An antibody Fv against a bacterial methyltransferase DNA-binding domain

A tryptophan on a loop was the landmark of this site, with a lysine and a glutamate close by and helices alongside. The target was a bacterial methylated-DNA-[protein]-cysteine S-methyltransferase DNA binding domain-containing protein. All structures and binding effects described here were predicted by computation, and none was measured.

Target sequence: MELTVEKKLKIDEIVVSIKWGEITQFGDIAEMVWGKRYCGSVVGKYLFSQRGREDYPWWRVVNRDNHPVASIEALSRLENEGHKMRNGRIVKEK

Starting Fv: VH: EVQLQESGPSLVKPSQTLSLTCSVTGDSVNFLYQSWIRKFPGNKLEYMGYIFFKDRTSYHPSLKSRISITRDTSKNQYYLQLNSVTTEDTATYYCARGNLDYWGQGTSVTVSS VL: DIVLTQSPATLSVTPGDSVSLSCRASQSVRKVLHWYQQKSHESPRLLIKYASTLVSGIPSRFSGSGSGTDFTLSINSVETEDFGMYFCQQDYGRPDTFGGGTKLEIK

Here is the predicted structure of the unmutated complex.
């Protein structure tokens, strides 16, 4: 699966829409964009490259094990949004 | 481009179920948040809830016992059901999408005997 | 519920005036506060998101500031098309809530 300009725009629209304090999975975004979850790693690589983008909540996207993009910044941002973090991932204790 | 349009009855009797439809054109209801908001007489706005991917929903706590938001991706529509309405549910109902950056025109609903 | 209190309830101005509209939250919403305009017979229109981010296509005479509990929407040199209702909204806490609105009207 190649990441076209059209697909990037679609990913961007989804990511920007993720509400404060909520999360979405890489695989779910891949399913929305390509109809298949297999491209979750493509989404992850793209979002890693977007880490400096203003008003772009790249940290709100996690894998199926609740690990965000590999970044200390992601952990801090998720904690600020009310998530409990343990071992680099979100713990479901709500 | 992306357009939302509410439809449904303008008059509902107390104790009945209010059912509204939001028709979306220009993109799929399968992604982004699809929301319902209402505006009471006197300009008070209330966020009622949303539906998201894989039918994940979130509802205003005061409505949780009687609200349902659903969708039909084949028709590109999503729906509001509000059970057991009273005159206090009289409002203009809006559908909205994403971070509330797309809104429908609104539909006026009166609950009266 | 997080209560948003907007003031003043009504603001009467002449076109060309600069104005500030206040939104105060009952508890911190950090920067998760948004501003909408609603003109007569129209749907709400998002102006500012996350306290200070101007939405694409919104005139630069609109700006927002604040964090925590105190927020301001500013309109530099009001134009005749700007008259209408202005609402703040928070989605930091559940449920999402709106302020009671400020009516901007011609003097």
């Amino acid at each position: 699966m190649e990441l076209t300009v059209e697909k990037k725009l679609k990913i961007d629209e989804i990511v920007v829409s993720i509400k404060w304090g909520e999360i979405t999975q890489f695989g779910d975004i891949a399913e929305m964009v390509w109809g298949k979850r297999y491209c979750g790693s493509v989404v992850g690589k793209y979002l890693f490259s977007q880490r400096g983008r203003e008003d772009y909540p790249w940290w709100r996207v996690v894998n199926r094990d609740n690990h965000p993009v590999a970044s200390i910044e992601a952990l801090s941002r998720l904690e600020n949004e009310g998530h409990k973090m343990r071992n680099g991932r979100i713990v479901k204790e709500k | 481009e992306v357009q939302l349009q509410e439809s449904g009855p303008s008059l509902v009797k107390p104790s009945q179920t209010l059912s509204l439809t939001c028709s979306v054109t220009g993109d799929s209801v399968n992604f982004l948040y699809q929301s319902w908001i209402r505006k009471f007489p006197g300009n008070k706005l209330e966020y009622m809830g949303y539906i998201f991917f894989k039918d994940r929903t979130s509802y205003h706590p005061s409505l949780k016992s009687r609200i349902s938001i659903t969708r039909d991706t084949s028709k590109n529509q999503y729906y509001l059901q509000l059970n057991s309405v009273t005159t206090e549910d009289t409002a203009t109902y809006y559908c909205a999408r994403g971070n509330l950056d797309y809104w429908g025109q609104g539909t006026s609903v009166t609950v009266s005997s | 519920d997080i209560v948003l209190t907007q003031s003043p309830a009504t603001l009467s101005v002449t076109p060309g005036d600069s104005v500030s509209l206040s939104c105060r939250a009952s508890q911190s919403v950090r920067k998760v506060l948004h501003w909408y305009q609603q003109k007569s017979h129209e749907s709400p229109r998002l102006l500012i998101k996350y306290a200070s981010t101007l939405v694409s296509g919104i005139p630069s005479r609109f700006s927002g500031s604040g964090s925590g509990t105190d927020f301001t929407l500013s309109i530099n040199s009001v134009e005749t098309e700007d008259f209408g209702m202005y609402f703040c909204q928070q989605d930091y806490g559940r449920p999402d809530t709106f302020g009671g609105g400020t009516k901007l009207e011609i003097k």

Numbering ran sequentially along each chain rather than by an antibody scheme. Each step mutated the incumbent, the best design so far, and was compared with it.

Step 1. Heavy-chain F31→V with heavy-chain Y50→D ranked far worse. The phenylalanine had lain against target K10, E13, I14 and M32, whereas valine only grazed K10 and M32. The aspartate formed a salt bridge with target K19 but gave up the tyrosine's packing and its hydrogen bond to target E22, which also lost its salt bridge to heavy-chain R56. Removing aromatic surface probably hurt, though neither mutation could be blamed alone.

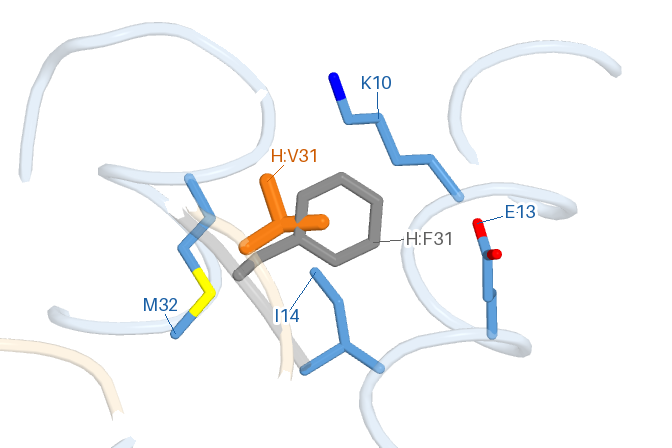
Heavy-chain F31→V beside target K10, E13, I14 and M32, with the old side chain gray, the new one orange and target residues blue. Each close-up shows one of several predicted models, with close polar atoms joined by dashes; the discussion ignores those that don't recur across predictions.

Step 2. Light-chain Y92→S made predicted binding weaker. This CDR-L3 tyrosine had rested against target W20, the loop tryptophan, which serine hardly reached. The broad indole ring appeared to need a large partner to cover it.

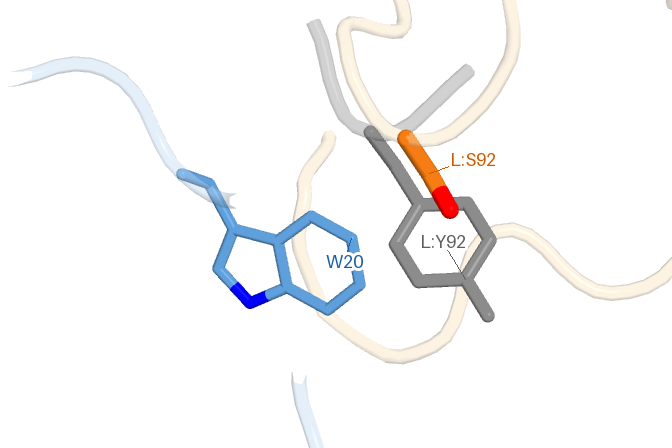
Light-chain Y92→S beside target W20.

Step 3. Heavy-chain F31→Y and Y33→E, both in CDR-H1, underperformed by a wide margin in silico. The complex could not be modelled reliably, leaving no new contacts to interpret. Heavy-chain Y33 had covered target S17, I18 and K19 and hydrogen-bonded to target E22, which a glutamate might repel. The added hydroxyl at position 31 could also have contributed.

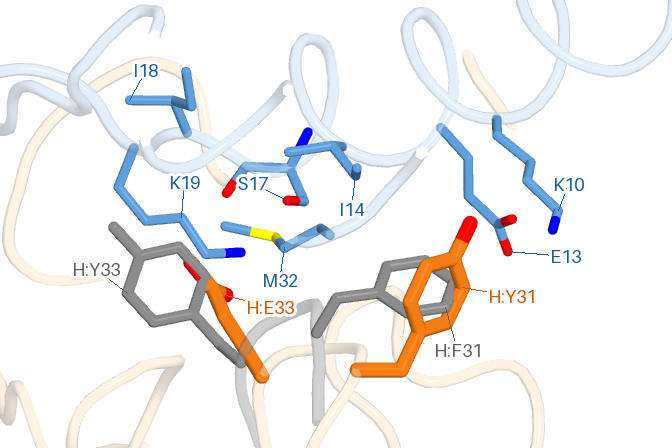
Heavy-chain F31→Y and Y33→E with target K10, E13, I14, S17, I18, K19 and M32.

Step 4. Heavy-chain N99→T left computed binding about level and was not kept. In CDR-H3, threonine preserved the packing against target S17 but dropped the asparagine's hydrogen bond to the backbone of target V16. Elsewhere, light-chain D91 gained a salt bridge with target K19 and heavy-chain Y33 came off target I18, so gains and losses may have cancelled.

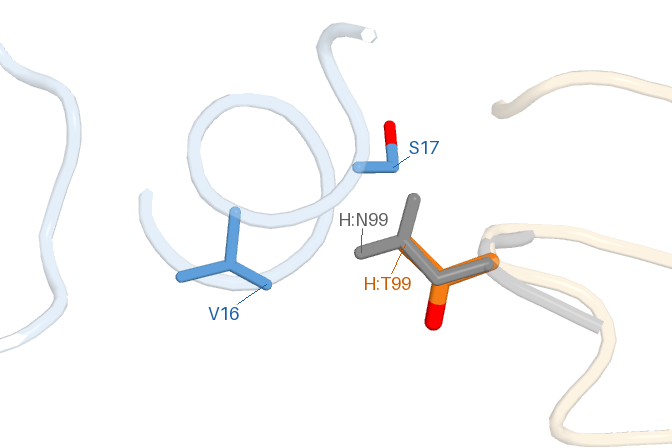
Heavy-chain N99→T next to target V16 and S17.

Step 5. With heavy-chain Y50→F and F53→L, predicted binding was much weaker. No dependable placement on the target emerged, so contacts could not explain the result. Chemically, these CDR-H2 mutations removed the hydroxyl that had bonded to target E22 and the ring that had covered target D28, E31 and M32. Either loss could have mattered.

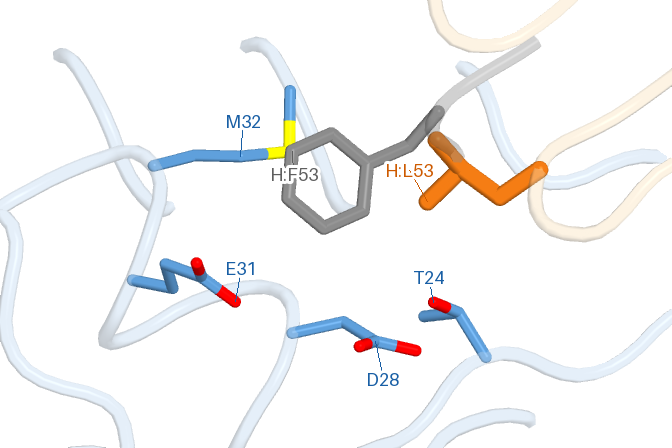
Heavy-chain F53→L among target T24, D28, E31 and M32.

Step 6. Heavy-chain D27→S and F53→R sent computed binding sharply down. Serine made no lasting contact, so the aspartate's salt bridge to target K10 disappeared along with its unfavorable proximity to target E13. Heavy-chain F31 also lost hold of K10. The arginine paired with target E31 and still lay against M32, but the new charge pair was evidently not enough.

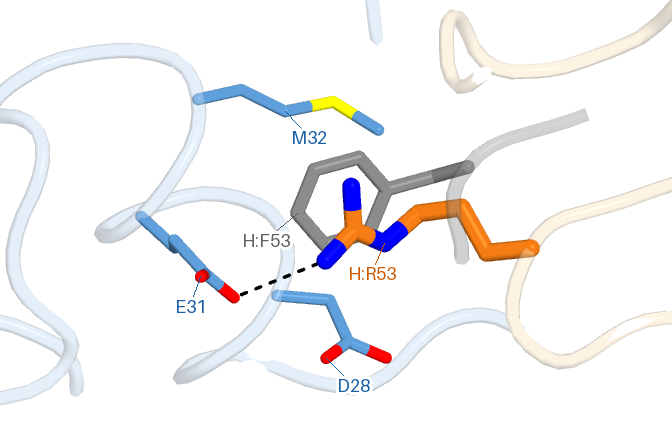
Heavy-chain F53→R facing target D28, E31 and M32.

Step 7. Heavy-chain F53→R with light-chain D91→V ranked worse. Here the arginine formed salt bridges with target D28 and E31, and the valine settled against target K19, which the aspartate had only brushed. The Fv shifted, however, and heavy-chain F31, L32 and Y33 lost their packing on target K10, E13 and S17, respectively. Matching the acidic patch may have come at the expense of the CDR-H1 fit.

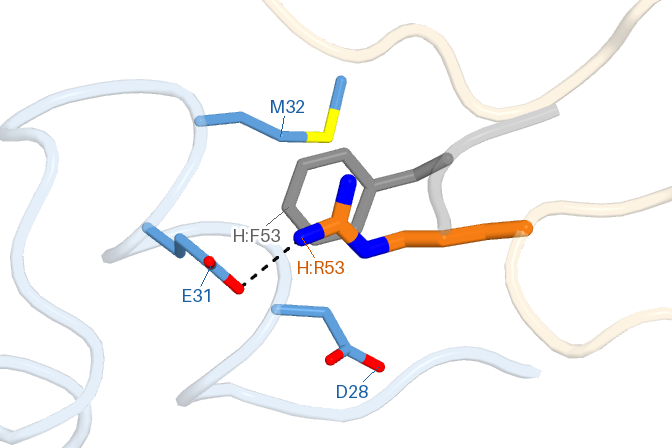
Heavy-chain F53→R with target D28, E31 and M32.

Step 8. Light-chain T53→Q and D96→E outperformed the incumbent in silico, and both were carried forward. In CDR-L2, glutamine kept the hydrogen bond to target D55 and added packing against it. In CDR-L3, glutamate just reached target K19, where aspartate had made no stable contact. K19 also gained a salt bridge from light-chain D91 and a backbone hydrogen bond from heavy-chain Y33. Longer side chains of similar polarity plausibly closed small gaps, although their separate effects were unknown.

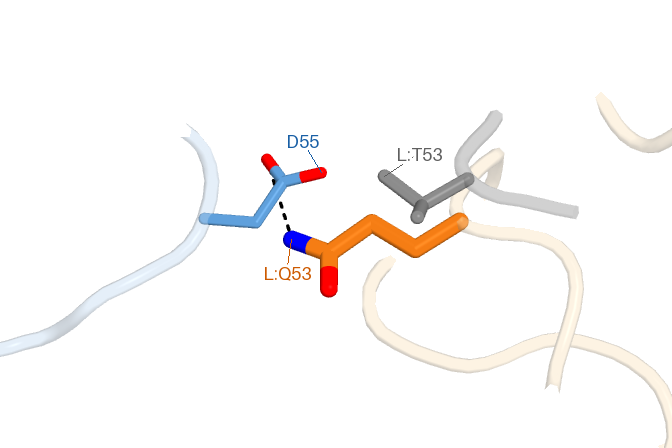
Light-chain T53→Q beside target D55.

Step 9. After heavy-chain L32→F and light-chain R30→Y, computed binding went down. Phenylalanine retained the leucine's contacts with target E13 and I14 and added S17, while heavy-chain R97 paired with E13. The CDR-L1 tyrosine found nothing to replace the arginine's hydrogen bond to the backbone of target N80, and heavy-chain F52 left target T24. Those losses may have outweighed the gains.

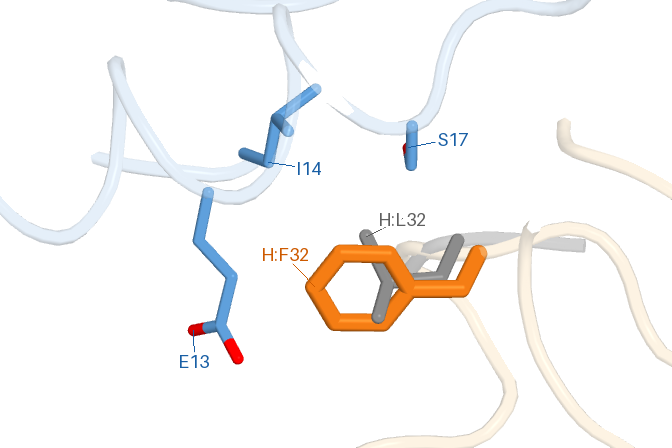
Heavy-chain L32→F against target E13, I14 and S17.

Step 10. Heavy-chain K54→P gave stronger predicted binding and joined the incumbent. The CDR-H2 lysine had formed a salt bridge with target D28 but sat near the positive target R37; proline only skimmed D28. Heavy-chain N30 gained packing on target I14, and heavy-chain L32 traded target E13 for I18 and M32. Less repulsion and better hydrophobic contact, perhaps aided by a stiffer loop, seemed to outweigh both the lost bridge and the release of target E22 and I23 by heavy-chain R56.

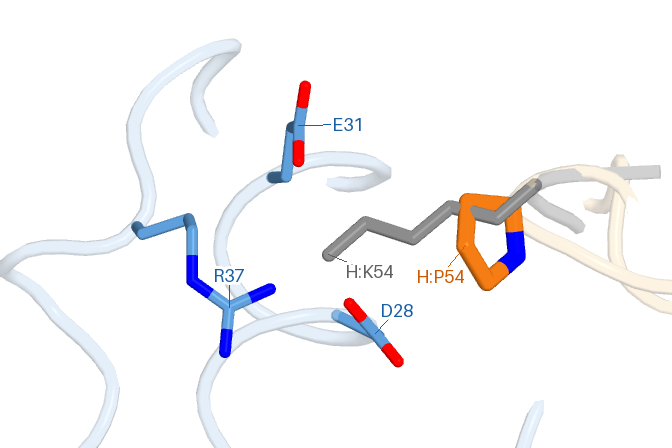
Heavy-chain K54→P near target D28, E31 and R37.

Step 11. Heavy-chain V29→K underperformed in silico. The CDR-H1 valine had leaned on target K10, whereas lysine held no steady contact, and neighboring heavy-chain N30 slipped off target I14. A flexible positive side chain was probably a poor replacement for a compact nonpolar one beside a target lysine.

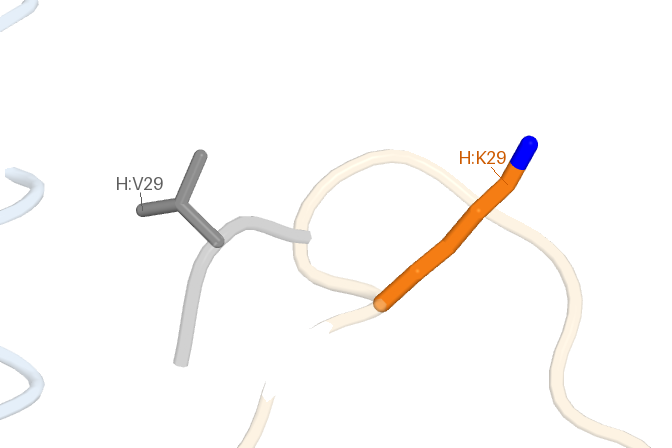
Heavy-chain V29→K, with the old binder laid onto the new pose and no target residue near enough to draw.

Step 12. Heavy-chain Y33→N together with light-chain Y92→E ranked far worse. The heavy-chain tyrosine had spanned target S17, I18, K19 and E22, hydrogen-bonding to E22 and the K19 backbone; asparagine made only glancing contact with S17 and K19. The glutamate scarcely met target W20, and the Fv moved. Step 2 suggested that losing the light-chain ring explained part of the drop.

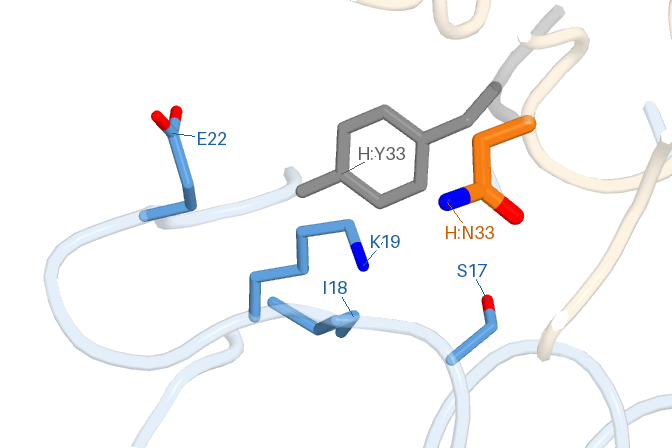
Heavy-chain Y33→N with target S17, I18, K19 and E22.

Step 13. Predicted binding was much weaker with heavy-chain L32→P. Proline still met target I14 and M32 but no longer reached I18. Heavy-chain N30 lost its packing on target I14, and heavy-chain N99 its hydrogen bond to target K19. Shorter than leucine and restrictive to the backbone, proline likely underfilled this hydrophobic patch and disturbed CDR-H1.

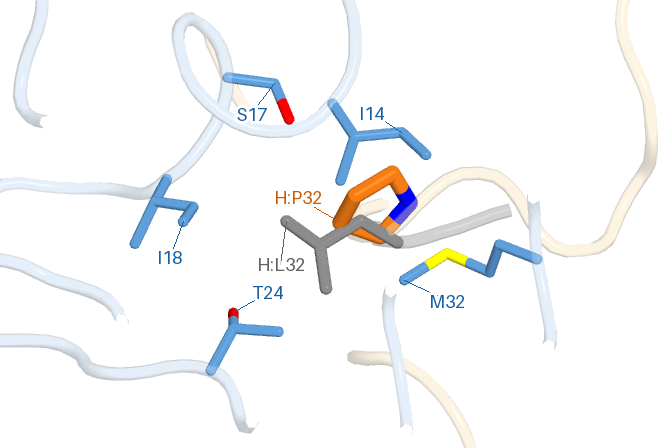
Heavy-chain L32→P among target I14, S17, I18, T24 and M32.

Step 14. Heavy-chain Y33→F and Y50→R brought computed binding far down. Phenylalanine, lacking the hydroxyl, lost the hydrogen bonds to target K19 and E22 and touched only S17. Arginine paired with target E22 but placed its charge near K19. The Fv repositioned, and heavy-chain L32 left target I18 and M32. The missing hydroxyl was a plausible cause, but so was the bulky arginine.

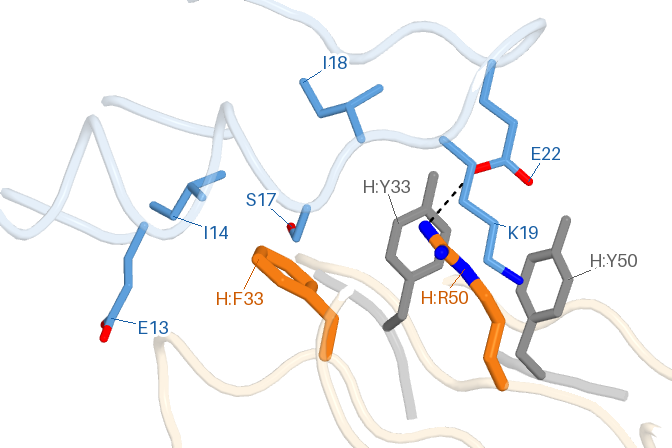
Heavy-chain Y33→F and Y50→R with target E13, I14, S17, I18, K19 and E22.

Step 15. Heavy-chain F52→Q ranked better and was retained. In the incumbent, this CDR-H2 phenylalanine had no persistent partner on the target. Glutamine hydrogen-bonded to the backbone of target I23, and heavy-chain R56 recovered its salt bridge with target E22. An amide apparently suited this stretch of loop backbone better than a nonpolar ring.

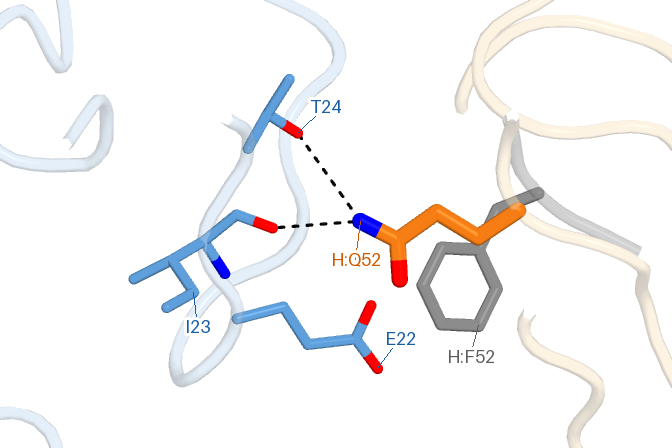
Heavy-chain F52→Q alongside target E22, I23 and T24.

Step 16. Heavy-chain Y33→E with light-chain R94→D greatly underperformed in silico. Glutamate formed a salt bridge with target K19 but sat close to the like-charged E22 and forfeited the tyrosine's packing and hydrogen bonds. Aspartate lost the arginine's salt bridge to target E22, and heavy-chain Y50 disengaged from K19 and E22. Adding acids seemed to serve the target lysine at the cost of the nearby glutamate.

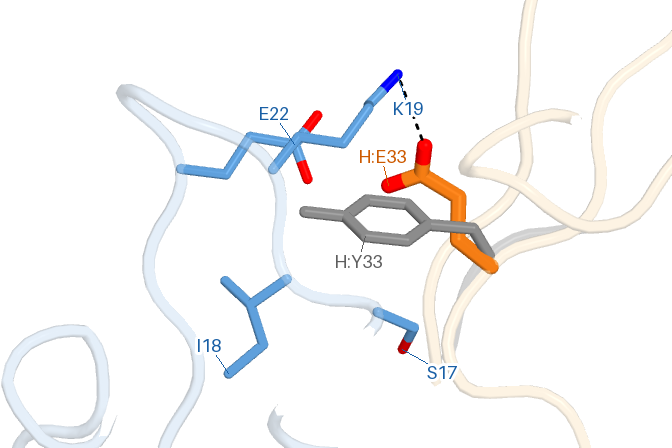
Heavy-chain Y33→E facing target S17, I18, K19 and E22.

Step 17. Heavy-chain Y50→K ranked about the same, and the incumbent stood. Lysine still lay along target K19 and replaced the hydrogen bond to target E22 with a salt bridge, while heavy-chain R56 lost its own bridge to E22. This looked like an even exchange, suggesting that position 50 could do without a ring.

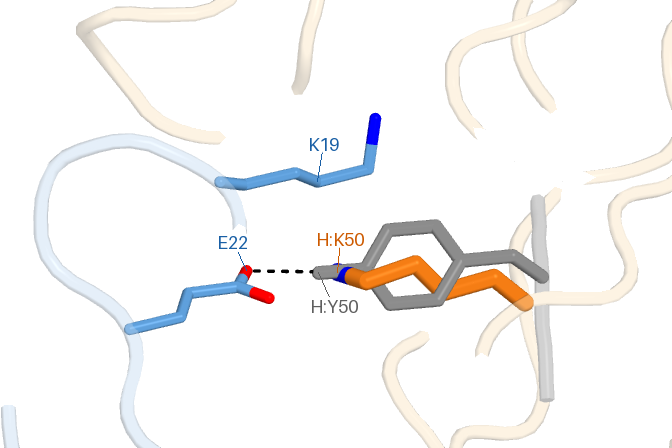
Heavy-chain Y50→K beside target K19 and E22.

The best design was the incumbent from step 15, carrying heavy-chain F52→Q and K54→P and light-chain T53→Q and D96→E. It ranked far better than the starting Fv, and its interface was predicted with confidence.

Final Fv: VH: EVQLQESGPSLVKPSQTLSLTCSVTGDSVNFLYQSWIRKFPGNKLEYMGYIQFPDRTSYHPSLKSRISITRDTSKNQYYLQLNSVTTEDTATYYCARGNLDYWGQGTSVTVSS VL: DIVLTQSPATLSVTPGDSVSLSCRASQSVRKVLHWYQQKSHESPRLLIKYASQLVSGIPSRFSGSGSGTDFTLSINSVETEDFGMYFCQQDYGRPETFGGGTKLEIK

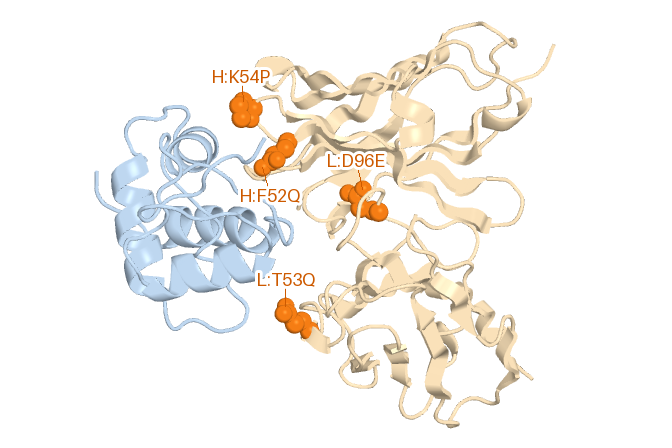
The whole final complex, with the target pale blue, the binder pale orange and side chains that differ from the start as orange spheres.

The predictions favored a binder that combined aromatic packing with polar contacts along the target loop from I18 to I23. Heavy-chain Y33 lay at the center, supplying both a ring and a hydroxyl; every design replacing it ranked far worse, though each carried a second mutation. Target W20 was best served by a ring at light-chain 92, with light-chain R30 and V32 alongside. Target K19 was met by acidic light-chain D91 and E96, and target E22 by basic heavy-chain R56 and light-chain R94. Heavy-chain 50 accepted tyrosine or lysine, and heavy-chain 52 favored an amide able to reach the target backbone.

Around target I14, I18 and M32, the predictions favored leucine at heavy-chain 32. Heavy-chain F31 and F53 also covered M32, though their replacements were only tested in pairs, as was the light-chain glutamine that reached target D55. At the edges, valine at heavy-chain 29 and proline at heavy-chain 54 were preferred. The changes to avoid, by these predictions, were lysines near target K10 or R37, proline at heavy-chain 32, and giving up a well-seated ring on the assumption that a new salt bridge would repay it.